Scientist: The target is a DNA-binding CsgD family transcriptional regulator from Mycobacteriales.

Target sequence: MTVLPEPTCAFPQPTATPPVSPALDPGLTKREIEVLQRWLTSDSKPVVSAQLRISIGTINTHLTRIRGKYAAIGRPAPTKTSLLARALQDGIIGLDEL

Starting minibinder sequence: SNNGVSAKMLRKFWKIFKKLHKKGLVDEAALEYIEELIKKDPRAALLEMVEYFVYIMDNPDELGEDDYEAFMDAMEAVDDDDDDD

Backbone model:
Amino acid sequence: MTVLPEPTCAFPQPTATPPVSPALDPGLTKREIEVLQRWLTSDSKPVVSAQLRISIGTINTHLTRIRGKYAAIGRPAPTKTSLLARALQDGIIGLDEL
Amino acid sequence: SNNGVSAKMLRKFWKIFKKLHKKGLVDEAALEYIEELIKKDPRAALLEMVEYFVYIMDNPDELGEDDYEAFMDAMEAVDDDDDDD
């Protein structure tokens, strides 16, 4: 299998097979995964709040913990889009769920 | 239909990819490839862009500091339209 493409100055050509990555597990709880999945598939925290029957403040607390867990293992995800990329990388969410 | 892929998510990732092109991090051939893939197989196009983004996120030294910051700014910019917290 080919190594990762060089993204700095050339057209990226990732292989059909994803690169081997020993990605560390952030250790998200079942509840954190549920909150993350809903937030990543929704445009609105009020919608997530209604779906999970929890407050927006509770959603924010979970998201802070999730980001902290990713940062603690050297895989930070400080934006929603970077967190989505991590979730897809880790198999927490599939493209069919988006 | 985008074969079960969110059009909004595809637009966000494509917007980031175009900004990378403007900064010289993605050449014209790469941009054309992804644009054609969006038409043919938008699910595959999203996966290709995700792999590119994850590679950059895991290898910040590949870009240099200014270019990596531009990448992260592009990701943050697409979040602002959706963030309601």
């Amino acid at each position: 299998m080919t190594v990762l493409p060089e993204p700095t100055c050339a057209f990226p050509q990732p292989t059909a097979t994803p690169p081997v990555s020993p990605a560390l597990d952030p250790g998200l709880t079942k509840r954190e995964i549920e909150v993350l999945q809903r937030w990543l598939t929704s445009d609105s925290k009020p919608v997530v709040s209604a779906q999970l029957r929890i407050s927006i403040g509770t959603i924010n607390t979970h998201l802070t913990r999730i980001r902290g867990k990713y940062a603690a293992i050297g895989r930070p995800a400080p934006t929603k889009t970077s967190l989505l990329a991590r979730a897809l990388q880790d198999g927490i969410i599939g493209l069919d769920e988006l | 239909s985008n074969n079960g892929v969110s059009a909004k998510m595809l637009r966000k990732f494509w917007k980031i990819f175009k900004k990378l092109h403007k900064k010289g991090l993605v050449d014209e051939a790469a941009l054309e490839y992804i644009e054609e893939l969006i038409k043919k197989d938008p699910r595959a196009a999203l996966l290709e862009m995700v792999e590119y983004f994850v590679y950059i996120m895991d290898n910040p030294d590949e870009l240099g500091e200014d270019d990596y910051e531009a990448f992260m700014d592009a990701m943050e910019a697409v979040d602002d339209d959706d963030d309601d917290d």

Colleague: All structures and outcomes here are computed predictions, with nothing measured.

Scientist: What does Lys12→Arg do in the binder's first helix?

Colleague: Computed binding goes up, making this the running best. The lysine has no lasting partner, whereas the arginine lies against target Thr81 and hydrogen bonds to it as the binder shifts. Its longer reach and hydrogen-bonding guanidinium group probably outweigh the cost of approaching the target's positive Lys80.

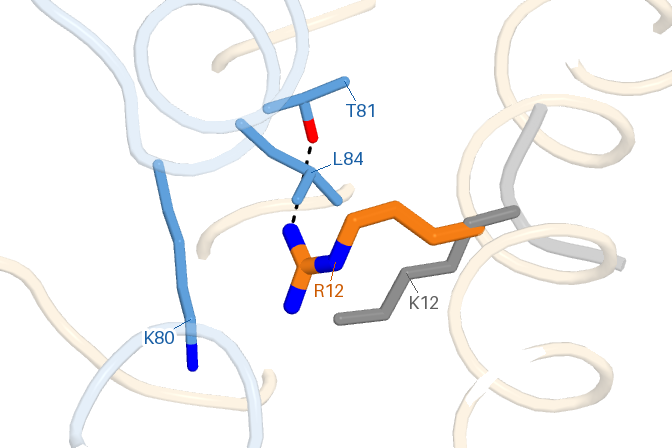
Lys12→Arg near target Lys80, Thr81 and Leu84, with the old side chain gray, the new one orange and target residues blue. Only one of the repeated predictions is pictured each time, with dashes for its possible hydrogen bonds; the description keeps to bonds found in a majority of the models.

Scientist: With Arg12 in place, what about Leu25→Phe in a loop?

Colleague: That lowers computed binding, so Leu25 stays. The leucine grazes target Phe11, but the new ring finds no stable contact. The binder also moves, breaking the salt bridge from its Lys8 to target Asp43, which may explain the loss.

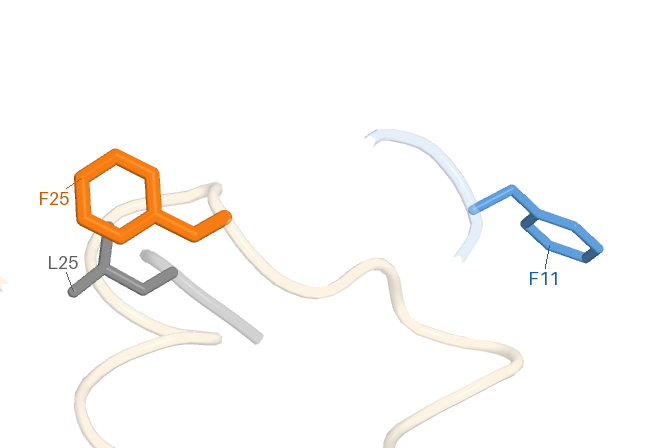
Leu25→Phe with target Phe11.

Scientist: How does Ala30→Gly + Glu36→Tyr + Leu63→Glu fare?

Colleague: Computed binding goes down, and the swaps are dropped. Loop residue Leu63 rests against target Phe11, a hydrophobic contact that glutamate gives up. In helix 2, position 30 trades a faint touch on target Ala10 for one on Phe11, and position 36 stays unengaged. Lost packing or a helix loosened by glycine could be responsible.

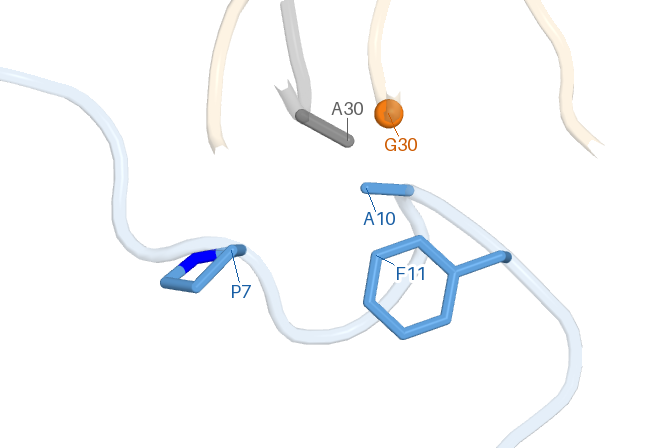
Ala30→Gly with target Pro7, Ala10 and Phe11.

Scientist: And Lys8→Ala + Ile56→Tyr + Glu62→Ile?

Colleague: Computed binding falls, so the running best stands. Alanine cannot keep helix 1's salt bridge to target Asp43. In helix 3, tyrosine loses Ile56's light touch on target Phe11, while loop position 62 has no partner either way. The missing charge pair is a plausible cause, though this trial doesn't isolate it.

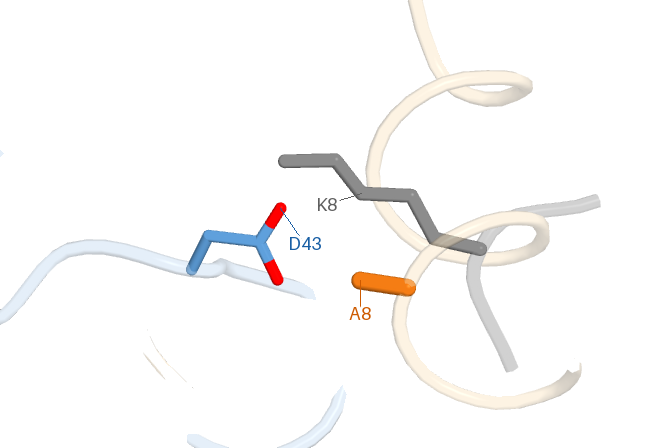
Lys8→Ala with target Asp43.

Scientist: What happens with Asp79→Ile in helix 4?

Colleague: Computed binding goes down sharply, and Asp79 is retained. The aspartate sits against target Thr79 and Lys80, hydrogen bonding to the Lys80 backbone. A carboxylate suits the exposed backbone amides at the start of a target helix, and isoleucine's side chain cannot bond to them. That is the likely problem, although the altered binder cannot be placed reliably.

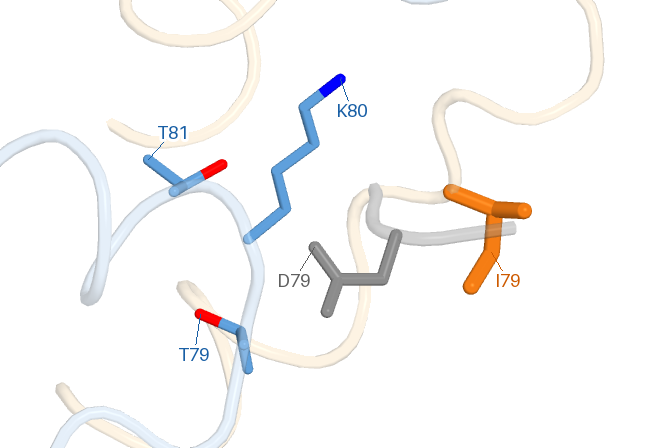
Asp79→Ile with target Thr79, Lys80 and Thr81.

Scientist: What comes of Lys8→His + Leu47→Val + Tyr52→Met?

Colleague: Computed binding holds about level, and none is adopted. Histidine replaces the salt bridge to target Asp43 with a hydrogen bond. In helix 3, valine still meets target Leu95, and methionine takes over the tyrosine's contact with target Phe11. Each position keeps its partner, which may be why so little changes.

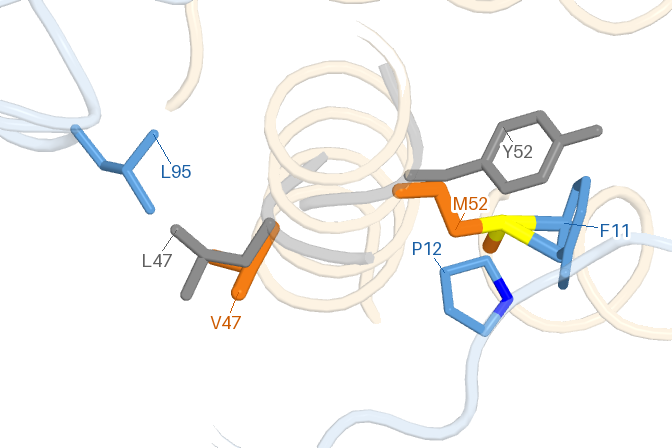
Tyr52→Met + Leu47→Val with target Phe11, Pro12 and Leu95.

Scientist: How about Leu46→Ile in helix 3?

Colleague: There is little change in computed binding, so Leu46 remains. Both side chains lie against target Leu95, suggesting that this hydrophobic spot accepts different branching at the same size.

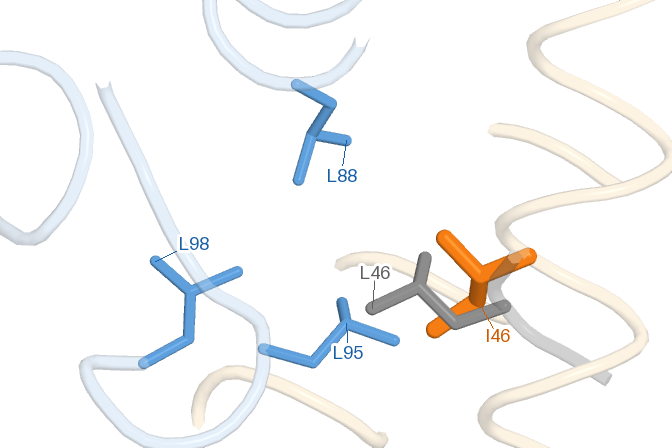
Leu46→Ile with target Leu88, Leu95 and Leu98.

Scientist: What does Phe13→Trp + Met75→Asn give?

Colleague: Lower computed binding, and the pair is set aside. In helix 1, tryptophan covers target Thr81, Leu84 and Ala85, as phenylalanine does. In helix 4, Met75 lies across target Thr81 and Ser82, but asparagine leaves them to hydrogen bond with Thr79. That bond may not repay the lost packing, or the larger ring may unsettle the fit.

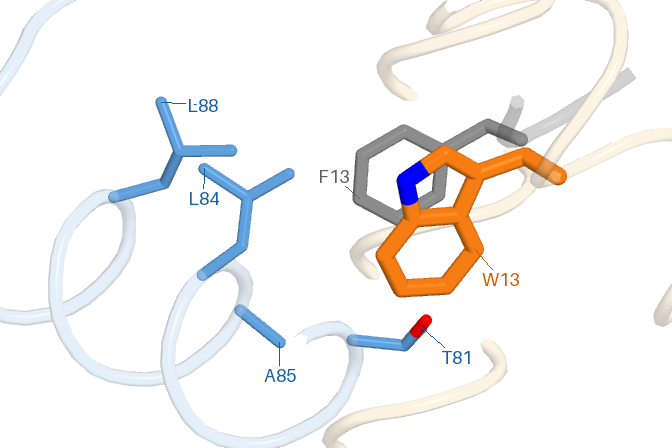
Phe13→Trp with target Thr81, Leu84, Ala85 and Leu88.

Scientist: And Phe53→Leu + Met75→Lys?

Colleague: Computed binding drops steeply, and neither is kept. Beforehand, Phe53 in helix 3 has no regular target partner, while Met75 covers target Thr81 and Ser82. Afterward, the binder's placement is too uncertain to read contacts. A charge may be unwelcome where methionine sits, though shrinking Phe53 could also disturb the binder's own fold.

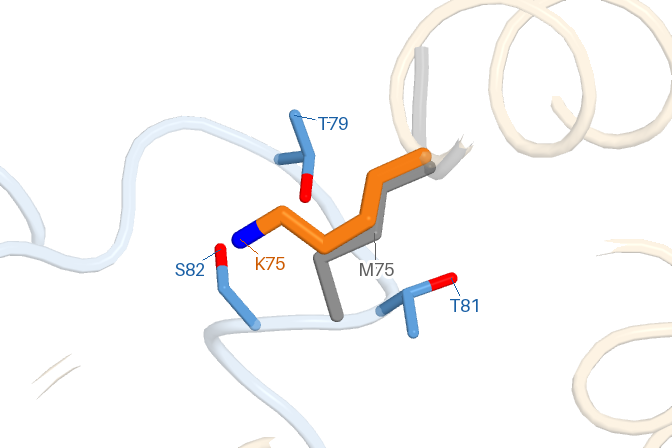
Met75→Lys with target Thr79, Thr81 and Ser82.

Scientist: What about the loop swap Asp27→Glu?

Colleague: Computed binding is essentially unchanged, so Asp27 stays. The longer acid loses the contact with target Cys9, while a backbone hydrogen bond appears between binder Gly4 and target Asp96. These changes may be minor or may cancel.

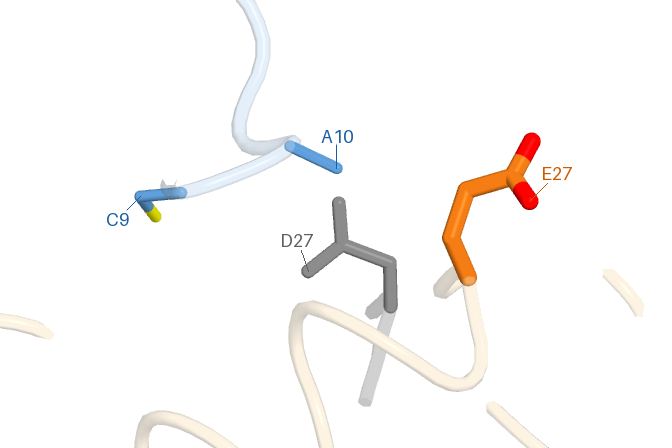
Asp27→Glu with target Cys9 and Ala10.

Scientist: How does Ala30→Tyr + Tyr33→Trp + Leu46→Phe turn out?

Colleague: It sends computed binding down and is discarded. Positions 30 and 33 let go of target Ala10 and Pro7. Phe46 extends beyond target Leu95 to Leu88 and Leu98, but binder Arg12 loses its hydrogen bond to target Thr81. The added bulk may gain local packing at the expense of contacts elsewhere.

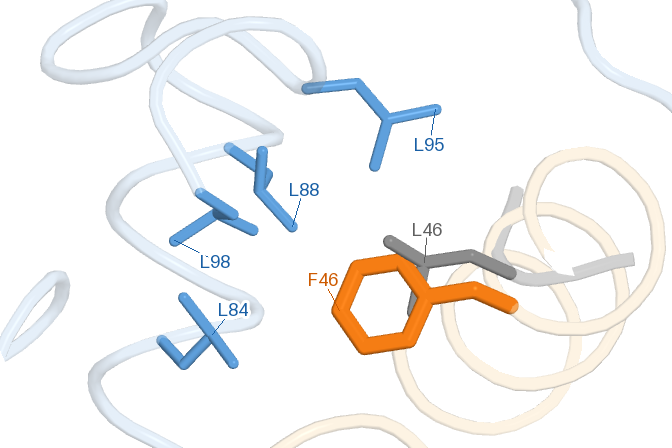
Leu46→Phe with target Leu84, Leu88, Leu95 and Leu98.

Scientist: What follows from Ile16→Val + Tyr55→Phe?

Colleague: Computed binding rises, and both join Arg12 in the running best. The shorter valine in helix 1 eases away from target Thr81. In helix 3, Phe55 keeps the tyrosine's contact with target Pro12 and adds Pro18. The binder shifts, and its Ser6 forms a backbone hydrogen bond with target Leu95. A less polar ring may suit the prolines, but either swap could drive the gain.

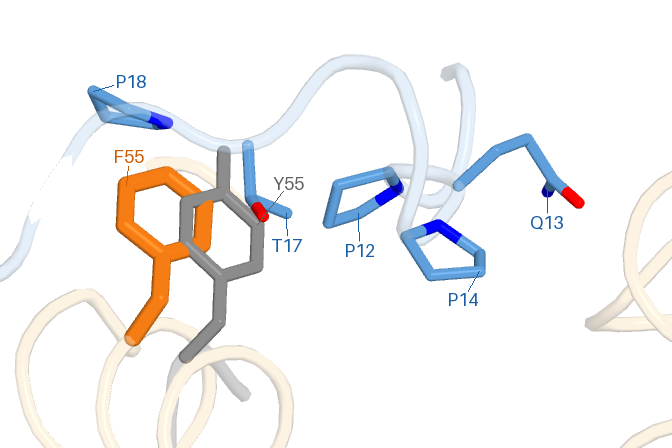
Tyr55→Phe with target Pro12, Pro14 and Pro18.

Scientist: On that design, what does Leu46→Phe + Val54→Met do?

Colleague: Computed binding goes down a long way, so both are rejected. Phe46 adds target Leu84, Leu88 and Leu98 to Leu95, and Met54, also in helix 3, keeps valine's partners, target Ala85 and Gln89. However, the binder loses the hydrogen bonds from its Ser6 and Arg12. The Arg12 bond disappears in both trials containing Phe46, hinting that the ring displaces helix 1.

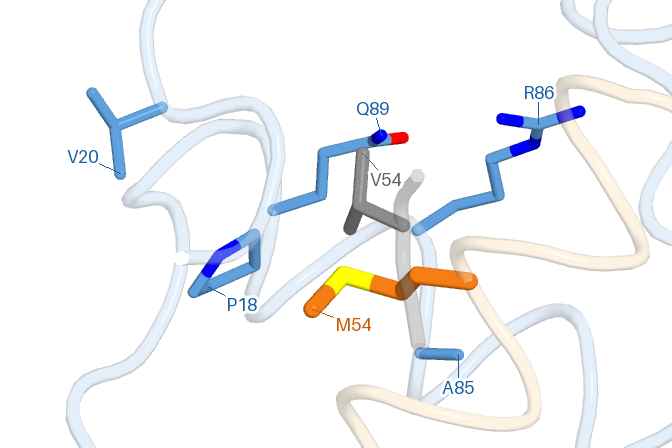
Val54→Met with target Ala85, Arg86 and Gln89.

Scientist: And Glu51→Asp in helix 3?

Colleague: Computed binding hardly moves, leaving Glu51 in place. The glutamate has no consistent partner, and the aspartate touches target Val20. A charged group beside a hydrophobic side chain probably offers little.

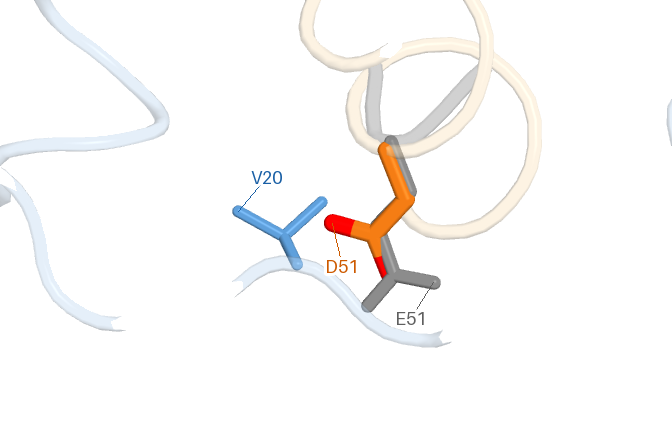
Glu51→Asp with target Val20.

Scientist: What happens with Ser6→Leu + Phe17→Leu + Ala29→Gly?

Colleague: Computed binding goes up strongly, and all three enter the running best. In helix 1, position 6 exchanges its backbone bond to target Leu95 for hydrophobic contact with Leu98, and position 17 releases target Pro14. Position 29 in helix 2 is unengaged before and after. As the binder resettles, its Val5 meets target Thr41 and its Met9 meets target Leu98. Better seating of helix 1 is a reasonable explanation, though no single swap can be credited.

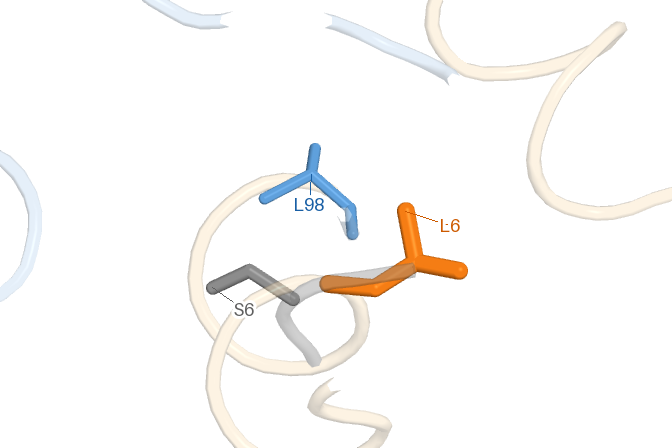
Ser6→Leu with target Leu98, the old binder overlaid on the new pose.

Scientist: From there, how does Lys40→Glu + Val54→Leu fare?

Colleague: Computed binding stays about the same, and neither is carried forward. Position 40 in helix 2 has no settled target contact with either charge. Leucine meets target Ala85 and Gln89 just as valine does, so a little more bulk seems tolerable there.

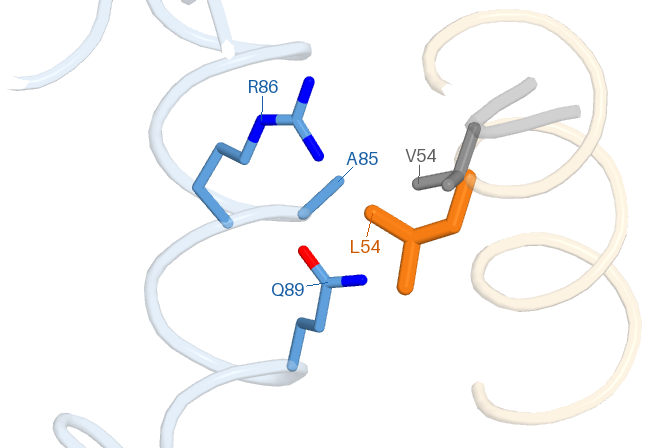
Val54→Leu with target Ala85, Arg86 and Gln89.

Scientist: Which design is best overall?

Colleague: The one carrying Ser6→Leu + Lys12→Arg + Ile16→Val + Phe17→Leu + Ala29→Gly + Tyr55→Phe. Its computed binding is far above the start's, and its interface is predicted with confidence.

Final sequence: SNNGVLAKMLRRFWKVLKKLHKKGLVDEGALEYIEELIKKDPRAALLEMVEYFVFIMDNPDELGEDDYEAFMDAMEAVDDDDDDD

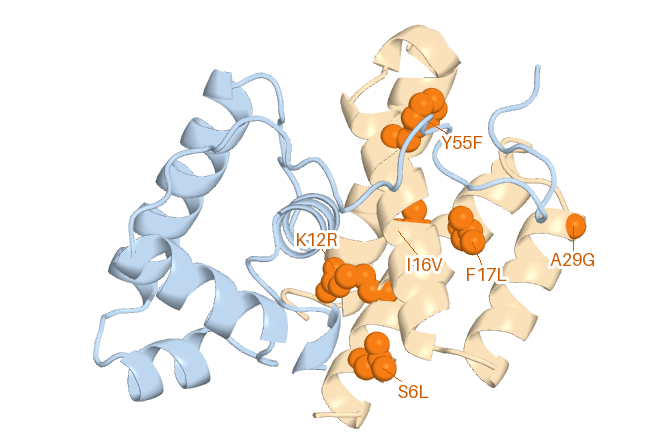
The final complex, with the target pale blue, the binder pale orange and side chains that differ from the start as orange spheres.

Scientist: So what does this target want from a binder?

Colleague: The predictions favor hydrophobic cover over target Leu84, Ala85, Leu88, Leu95 and Leu98, supplied by binder Val5, Leu6, Met9, Phe13, Leu46, Val50 and Val54. Moderately sized aliphatic side chains suit positions 46 and 54. Binder Ala30, Tyr33, Ile34 and Tyr52 form another patch around target Phe11, and binder Met75 covers target Thr81 and Ser82.

They also favor well-placed polar groups. The clearest evidence, from single swaps, supports arginine at binder position 12, bonding to target Thr81, and aspartate at 79, bonding to the backbone around target Lys80. Position 8 appears to want a partner for target Asp43, such as lysine or histidine. Binder Asp58 pairs with target Arg86, though no swap tests it.

The predictions argue against a hydrophobic replacement for Asp79. Less certainly, because these swaps come in groups, they disfavor alanine at 8, phenylalanine at 46, and polar or charged residues at 75. A larger side chain that touches more of the target is no bargain if the binder loses its hold elsewhere.